# Designing a minibinder for a Lysobacter DUF3828 protein

A lone tryptophan stands out in a patch of loops dotted with aspartates and glycines. This patch, on a DUF3828 domain-containing protein from Lysobacter, is the target site for an 85-residue minibinder.

Target sequence: MPLIALVAAGLLVGAGDTRAACLGDTPVATAGAFYRDHYTFWNDPLPSLERIVSARLLRLLKQDRACGGDGGEVCAIGADPWLDAQDGEARDPRFVAESENMVQVRYRFALGDDQPSQAQVARLRLAREGGCWRVDDLIGPNGGSLRDALARFHESPGAG

Starting binder: DEVLDVEVLKPLIEEFLKQSKDEGFKERIRERFKKFAEKGGTKKELKKLFKNKNSAFRFIKFLKSRYKKAPEGSKERKLIEKILD

The two are predicted to dock like this:
Amino acid sequence: MPLIALVAAGLLVGAGDTRAACLGDTPVATAGAFYRDHYTFWNDPLPSLERIVSARLLRLLKQDRACGGDGGEVCAIGADPWLDAQDGEARDPRFVAESENMVQVRYRFALGDDQPSQAQVARLRLAREGGCWRVDDLIGPNGGSLRDALARFHESPGAG
Amino acid sequence: DEVLDVEVLKPLIEEFLKQSKDEGFKERIRERFKKFAEKGGTKKELKKLFKNKNSAFRFIKFLKSRYKKAPEGSKERKLIEKILD
């Protein structure tokens, strides 16, 4: 009886999609990775934000960056947008789904190591773009939208 | 740990603080500056002035802009070189 050898076809069939890896496969995972890896996004090199933030948010960040120039002049973003503050830091961040596309960033705010801390909540709004969850907005603990603040500042006609 | 020229640094800090409308922040920085001076005005102690990364980045950008305008050999230019080094 002849032995039938199974010949494994060496066809490399690529997945139907060759897109770059996403920050995360869920809104919560994406928010966590964004906080850890892109905390300073409003100061980071703009190419590093491609496919990380939504196209709309990236356009607004580009406008604000161009407004500020080399001298570090303050345009729309004059405070840390995670904290709504020019001072202090966030500690012990936690990421909790609020809705299908909204993630709470819960943290302890403190002005220093020997200062009292207080609970605060910022929110990341996420959007599907190019097959990935991307950051579309950051809503600070005072309830203000970064995207809306950027839009208002850069849509206003100059007085002079 | 390098000792910085506190007299040259103080007006730089005040000029930087003029960019902010947050009087609480300005008062806290002034208090930290007093402690920085009392502890010897060292580069290590300077790092304690700004607890927030955004304000630290803004201060560094401010110093770089002042460095470009500072006369060659000036006390301000030498101070900024020490801070940025």
């Amino acid at each position: 009886m002849p032995l039938i050898a199974l010949v494994a076809a060496g066809l490399l069939v690529g997945a139907g999609d060759t897109r770059a890896a996403c920050l995360g496969d869920t809104p919560v995972a994406t928010a966590g990775a964004f906080y850890r890896d892109h905390y300073t996004f409003w100061n980071d090199p703009l190419p590093s934000l491609e496919r990380i933030v939504s196209a709309r948010l990236l356009r607004l960040l580009k406008q604000d960056r161009a407004c500020g120039g080399d001298g570090g002049e303050v345009c729309a973003i004059g405070a840390d947008p995670w904290l709504d503050a020019q001072d202090g830091e966030a500690r012990d961040p936690r990421f909790v789904a609020e809705s299908e596309n909204m993630v709470q960033v819960r943290y302890r705010f403190a002005l220093g190591d020997d200062q009292p801390s207080q609970a605060q909540v910022a929110r990341l709004r996420l959007a599907r773009e190019g097959g990935c969850w991307r950051v579309d907005d950051l809503i600070g603990p005072n309830g203000g939208s970064l995207r809306d603040a950027l839009a208002r500042f850069h849509e206003s006609p100059g007085a002079g | 740990d390098e000792v910085l020229d506190v007299e040259v640094l103080k007006p730089l800090i005040e000029e930087f603080l003029k960019q902010s409308k947050d009087e609480g922040f300005k008062e806290r920085i002034r208090e930290r500056f007093k402690k920085f001076a009392e502890k010897g005005g060292t580069k290590k102690e300077l790092k304690k002035l700004f607890k927030n990364k955004n304000s630290a980045f803004r201060f560094i950008k401010f110093l770089k802009s002042r460095y470009k305008k500072a006369p060659e050999g000036s006390k301000e230019r030498k101070l900024i070189e020490k801070i940025l080094d």

Every structure and every effect on binding described here is computed by a predictive model rather than measured.

Each round makes one or more substitutions in the template, meaning the best design so far.

## Round 1: F57Q

Q: The binder's Phe57, on helix 4, rests against the target's Thr40 and Asn43. What does glutamine do in its place?

A: Predicted affinity is higher, and F57Q joins the template. Gln57 keeps both neighbors and now hydrogen-bonds to them, so an amide probably suits this polar spot better than a phenyl ring.

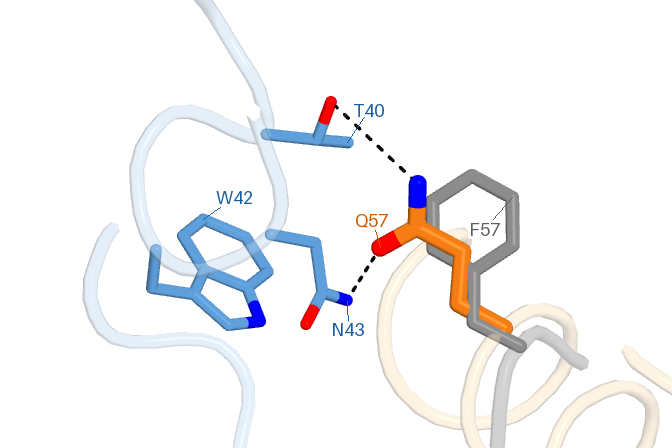
F57Q, with the old side chain in gray, the new one in orange, and target residues Thr40, Trp42 and Asn43 in blue. In every panel, a dashed line is a polar contact in that particular model; a bond that most other predictions lack is treated as absent in the text.

## Round 2: F25M

Q: On binder helix 2, Phe25 lies against the target's Gln86 and Asp87. How does methionine compare?

A: Predicted affinity is essentially unchanged, and the template keeps Phe25. Met25 holds on to Asp87 but not Gln86, while nearby contacts rearrange. A flexible nonpolar side chain seems an adequate stand-in.

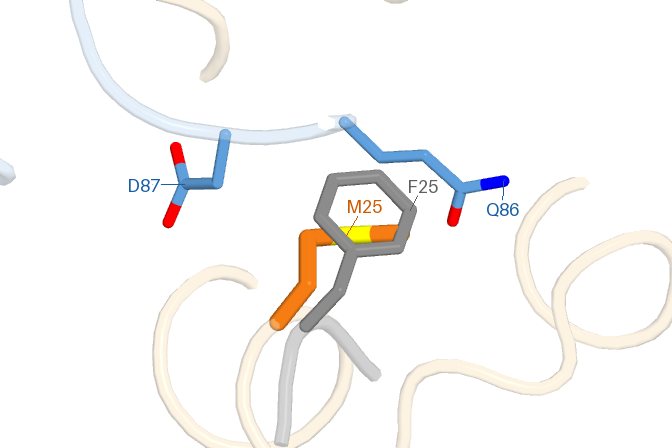
F25M beside target residues Gln86 and Asp87.

## Round 3: N52D

Q: Asn52, in a binder loop, nestles among the target's Asp80, Gln86 and Asp87, hydrogen-bonding to Asp80 and the Gly88 backbone. What if it becomes aspartate?

A: The variant underperforms badly in silico and is dropped. Asp52 loses those hydrogen bonds and sits close to Asp87. Trading a hydrogen-bond donor for a negative charge among acids is the likely cost.

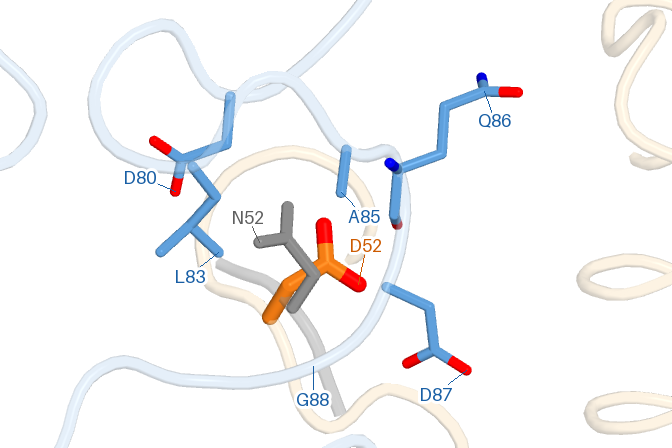
N52D among target residues Asp80, Gln86, Asp87 and Gly88.

## Round 4: S20A and D22L

Q: The binder's Ser20 hydrogen-bonds to target Gln86, which its loop neighbor Asp22 only grazes. What happens with alanine and leucine, respectively?

A: This design is expected to be a much weaker binder, so the template stands. Its placement on the target is too uncertain to read contacts from. Losing the serine hydroxyl may matter, but neither substitution is tested alone.

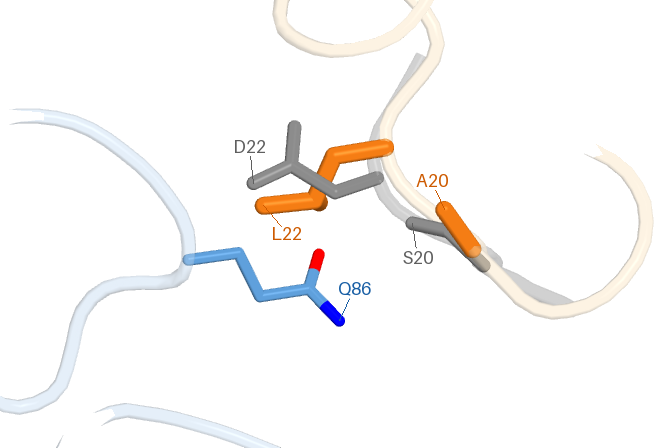
S20A and D22L with target residue Gln86.

## Round 5: R58Q and S65A

Q: On the template's helix 4, Arg58 brushes the target's Val74, Gly78 and Gln86, and Ser65 just reaches Gly71. How do glutamine at 58 and alanine at 65 fare?

A: The pair outperforms the template in silico, and both are carried forward. Gln58 lightly touches the same residues plus Ile77, while Ala65 settles against Gly71. A snugger fit at that glycine may help, though the credit cannot be divided.

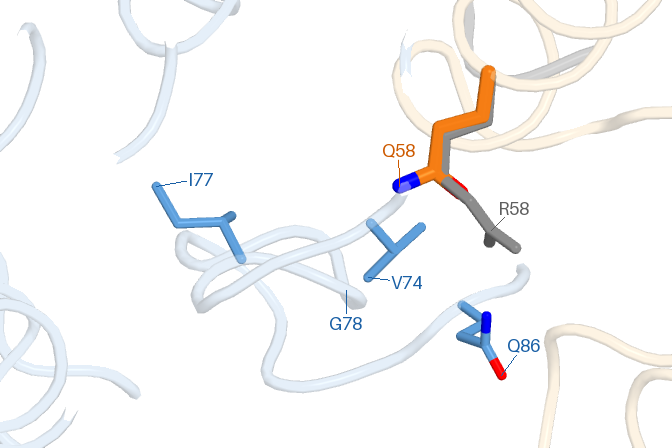
R58Q near target residues Val74, Ile77, Gly78 and Gln86.

## Round 6: R32V

Q: Arg32, on binder helix 2, forms a salt bridge with target Asp87. What follows from a switch to valine?

A: Predicted affinity is far lower, and Arg32 stays. Val32 makes no lasting contact with the target. A new salt bridge from binder Lys51 to target Asp113 apparently cannot replace the lost one.

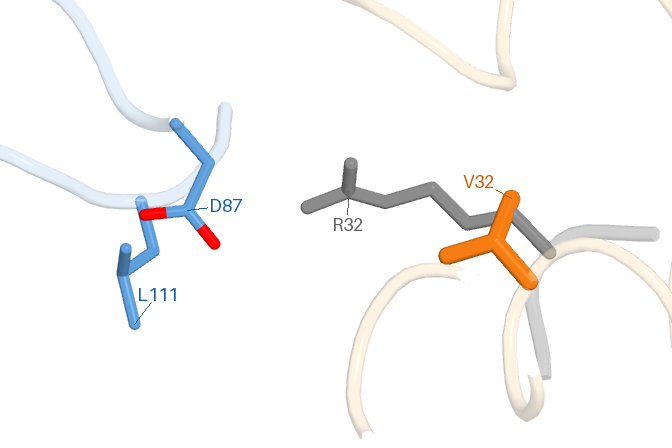
R32V with target residues Asp87 and Leu111.

## Round 7: K51W

Q: The binder's loop residue Lys51 skims the target's Asp87, Gly88, Glu89 and Leu111. What does tryptophan bring?

A: The result is expected to be a weaker binder and is set aside. Trp51 lies against target Glu89, Gly112 and Asp113, but on this acidic surface the added contact is probably worth less than a positive charge.

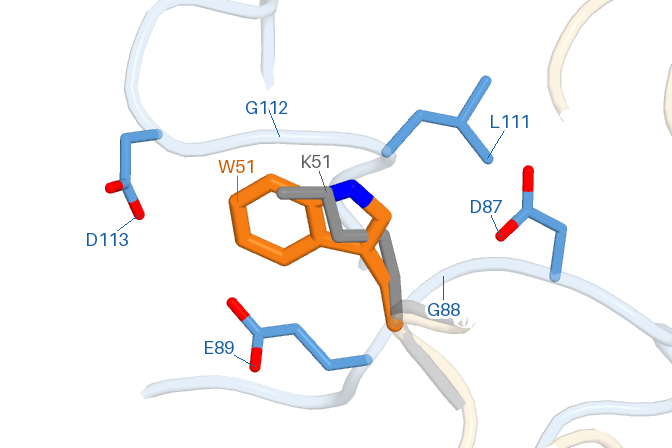
K51W near target residues Asp87, Glu89, Gly112 and Asp113.

## Round 8: F25Y and S55D

Q: Binder Phe25 leans on the target's Gln86 and Asp87, and Ser55 on helix 4 hydrogen-bonds to the Gln86 backbone. What if they become tyrosine and aspartate?

A: Together they underperform by a wide margin in silico, and neither is kept. Tyr25 retains the ring's contacts, whereas Asp55 loses the hydrogen bond and hardly reaches Gln86. That points toward S55D, which also adds negative charge, but does not clear tyrosine.

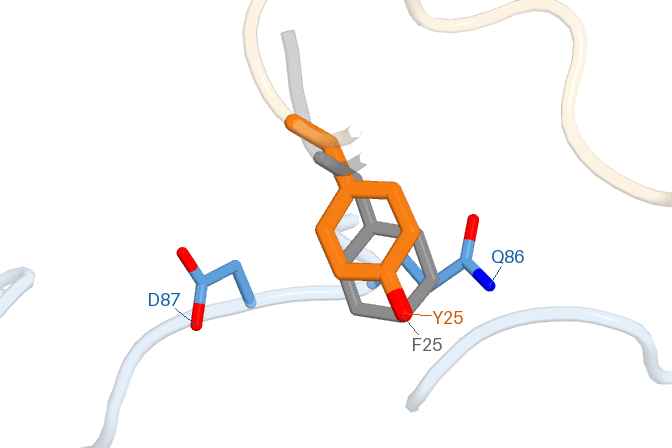
F25Y beside target residues Gln86 and Asp87.

## Round 9: K51E

Q: Binder Lys51 makes only glancing contact around the target's Asp87 and Glu89. What does reversing its charge do?

A: Predicted affinity is much lower, so lysine remains. Glu51 still grazes Asp87, Gly88 and Leu111. With contacts so similar, repulsion from the target's acids is the likely cause, since charges act without touching.

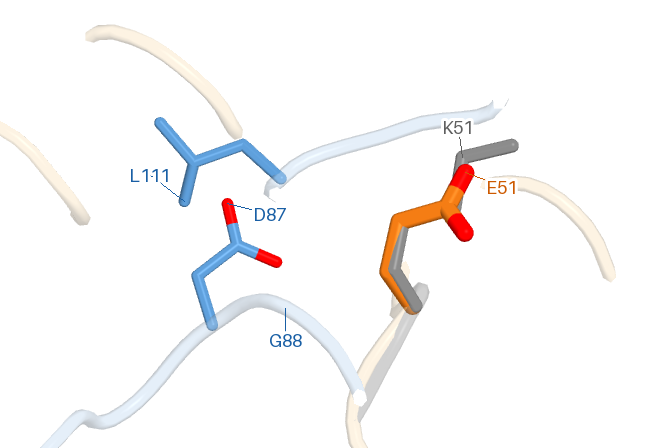
K51E with target residues Asp87, Gly88 and Leu111.

## Round 10: K51R

Q: How does arginine do in place of binder Lys51, on the fringe of the same acidic loop?

A: It performs about equally in silico, leaving the template unchanged. Arg51 rests against target Gly112. Taken with tryptophan and glutamate, this suggests that charge matters more than shape here.

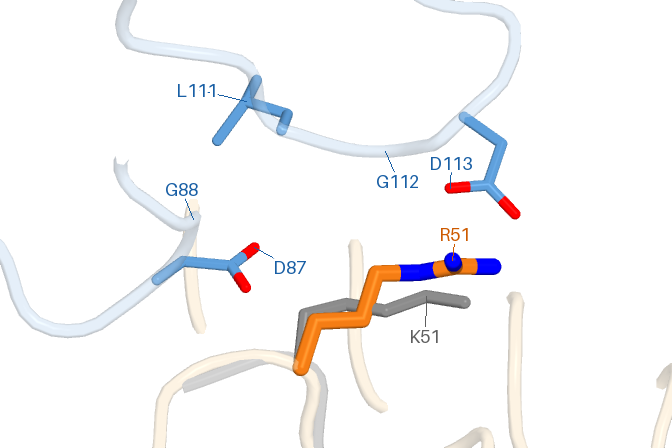
K51R near target residues Asp87, Gly112 and Asp113.

## Round 11: R32Y

Q: What happens when tyrosine replaces binder Arg32, a salt-bridge partner of target Asp87?

A: A far weaker binder is expected, and the substitution is discarded. Tyr32 merely brushes target Leu111. Bulk and a hydroxyl seem unable to make up for the missing charge pair.

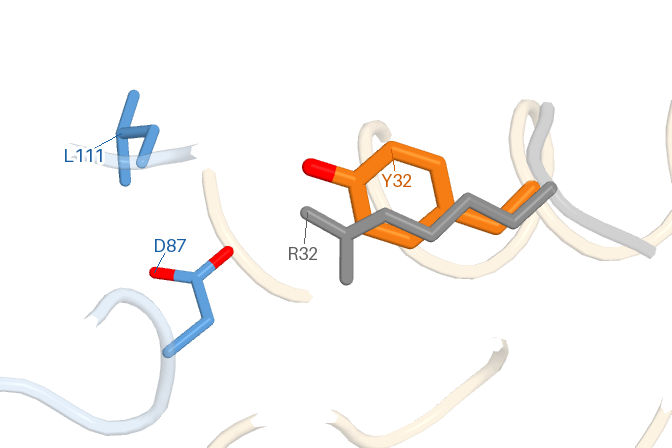
R32Y with target residues Asp87 and Leu111.

## Round 12: R32S

Q: Serine is small and polar. How does it fare where binder Arg32 reaches across to target Asp87?

A: It underperforms heavily in silico, and arginine is retained. Ser32 has no stable hold on the target. Valine, tyrosine and serine differ widely yet all lose the salt bridge, making that the likeliest explanation.

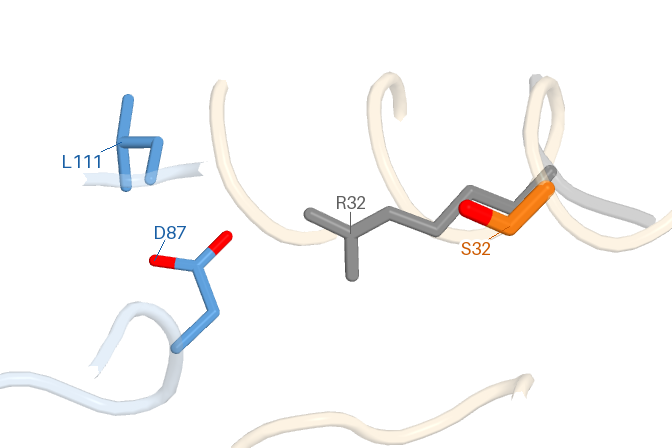
R32S with target residues Asp87 and Leu111.

## Round 13: F25H

Q: The ring of binder Phe25 sits against target Gln86 and Asp87. How does histidine's ring compare?

A: Predicted affinity is lower, so Phe25 stays. His25 touches the same residues, and the contacts do not explain the drop. Since methionine is tolerated, the position may prefer nonpolar character to a ring as such.

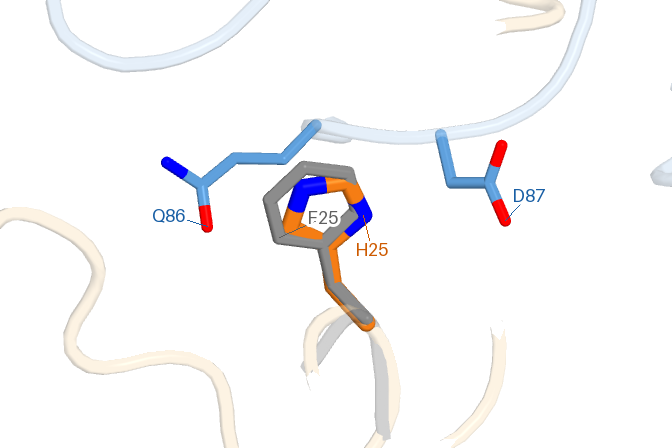
F25H beside target residues Gln86 and Asp87.

## Round 14: N54L

Q: Asn54, on binder helix 4, hydrogen-bonds to the target's Trp42 and lies against both it and Asp80. What does leucine do here?

A: The design is expected to be a stronger binder and becomes the template. Leu54 gives up the hydrogen bond but fits against Trp42, Ala79 and Asp80, while binder Gln57 trades its hydrogen bond with target Asn43 for one with Trp42. The tryptophan plausibly gains nonpolar cover while still having a polar partner.

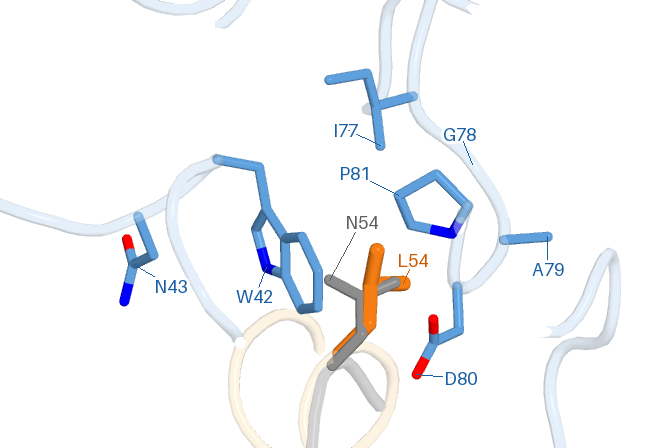
N54L among target residues Trp42, Asn43, Ala79 and Asp80.

## Round 15: N52D and K68G

Q: Binder Asn52 hydrogen-bonds to the target's Asp80 and Gly88, while Lys68 on helix 4 faintly contacts target Asp70. What comes of aspartate at 52 with glycine at 68?

A: Predicted affinity is far lower, and neither substitution is adopted. Asp52 makes a backbone hydrogen bond with Gly88 but loses Asp80 and again sits near Asp87's negative charge. Gly68 has no persistent target contact. N52D alone is similarly costly, so it could explain the drop, leaving glycine's effect unknown.

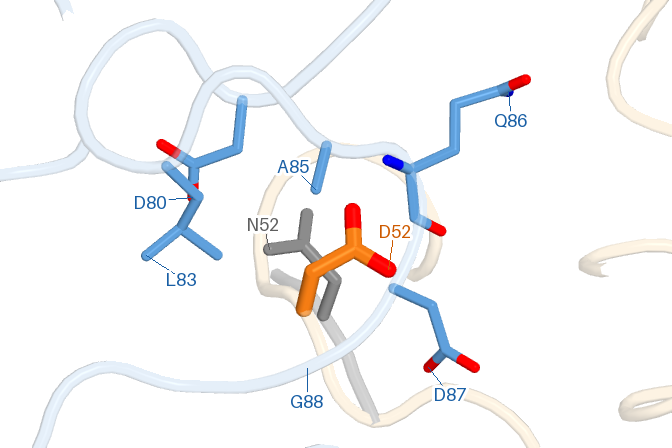
N52D among target residues Asp80, Gln86, Asp87 and Gly88.

## The final design: N54L, F57Q, R58Q and S65A

The best design is the template from round 14, and its predicted affinity is far higher than the starting binder's. Its interface is modelled with confidence, and in it Gln58 rests on target Val74 and hydrogen-bonds to the Ile77 backbone.

Final binder: DEVLDVEVLKPLIEEFLKQSKDEGFKERIRERFKKFAEKGGTKKELKKLFKNKLSAQQFIKFLKARYKKAPEGSKERKLIEKILD

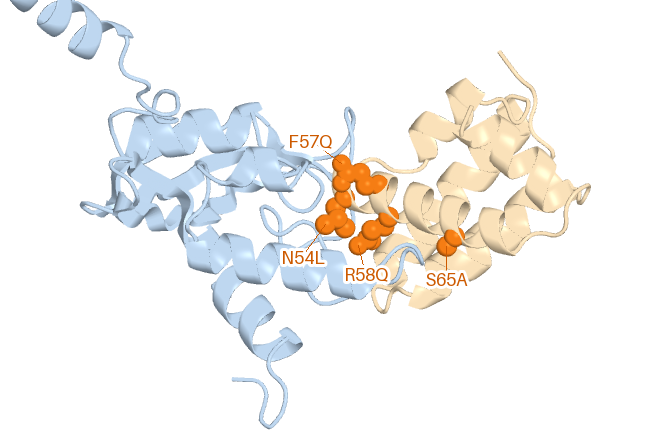
The final complex, with the target in pale blue, the binder in pale orange and the substituted side chains as orange spheres.

## What this target wants

Around the target's Asp87, the predictions favor positive charge. Binder Arg28 and Arg32 form salt bridges with it, although only Arg32 is tested, and position 51 does best with lysine or arginine. Closer in, they favor a neutral hydrogen-bonding asparagine at 52 and nonpolar phenylalanine or methionine at 25. Binder Ser20 and Ser55 hydrogen-bond to target Gln86 and look worth keeping, though the evidence comes from paired substitutions.

Along helix 4, the predictions favor leucine at 54 against target Trp42 and glutamine at 57 beside Thr40 and Asn43. Binder Gln58 and Ala65 are favored as a pair, facing the loop that carries Gly71 and Val74.

The choices to avoid, by the same predictions, are acids at binder positions 51, 52 and possibly 55, an uncharged residue at 32, tryptophan at 51 and histidine at 25.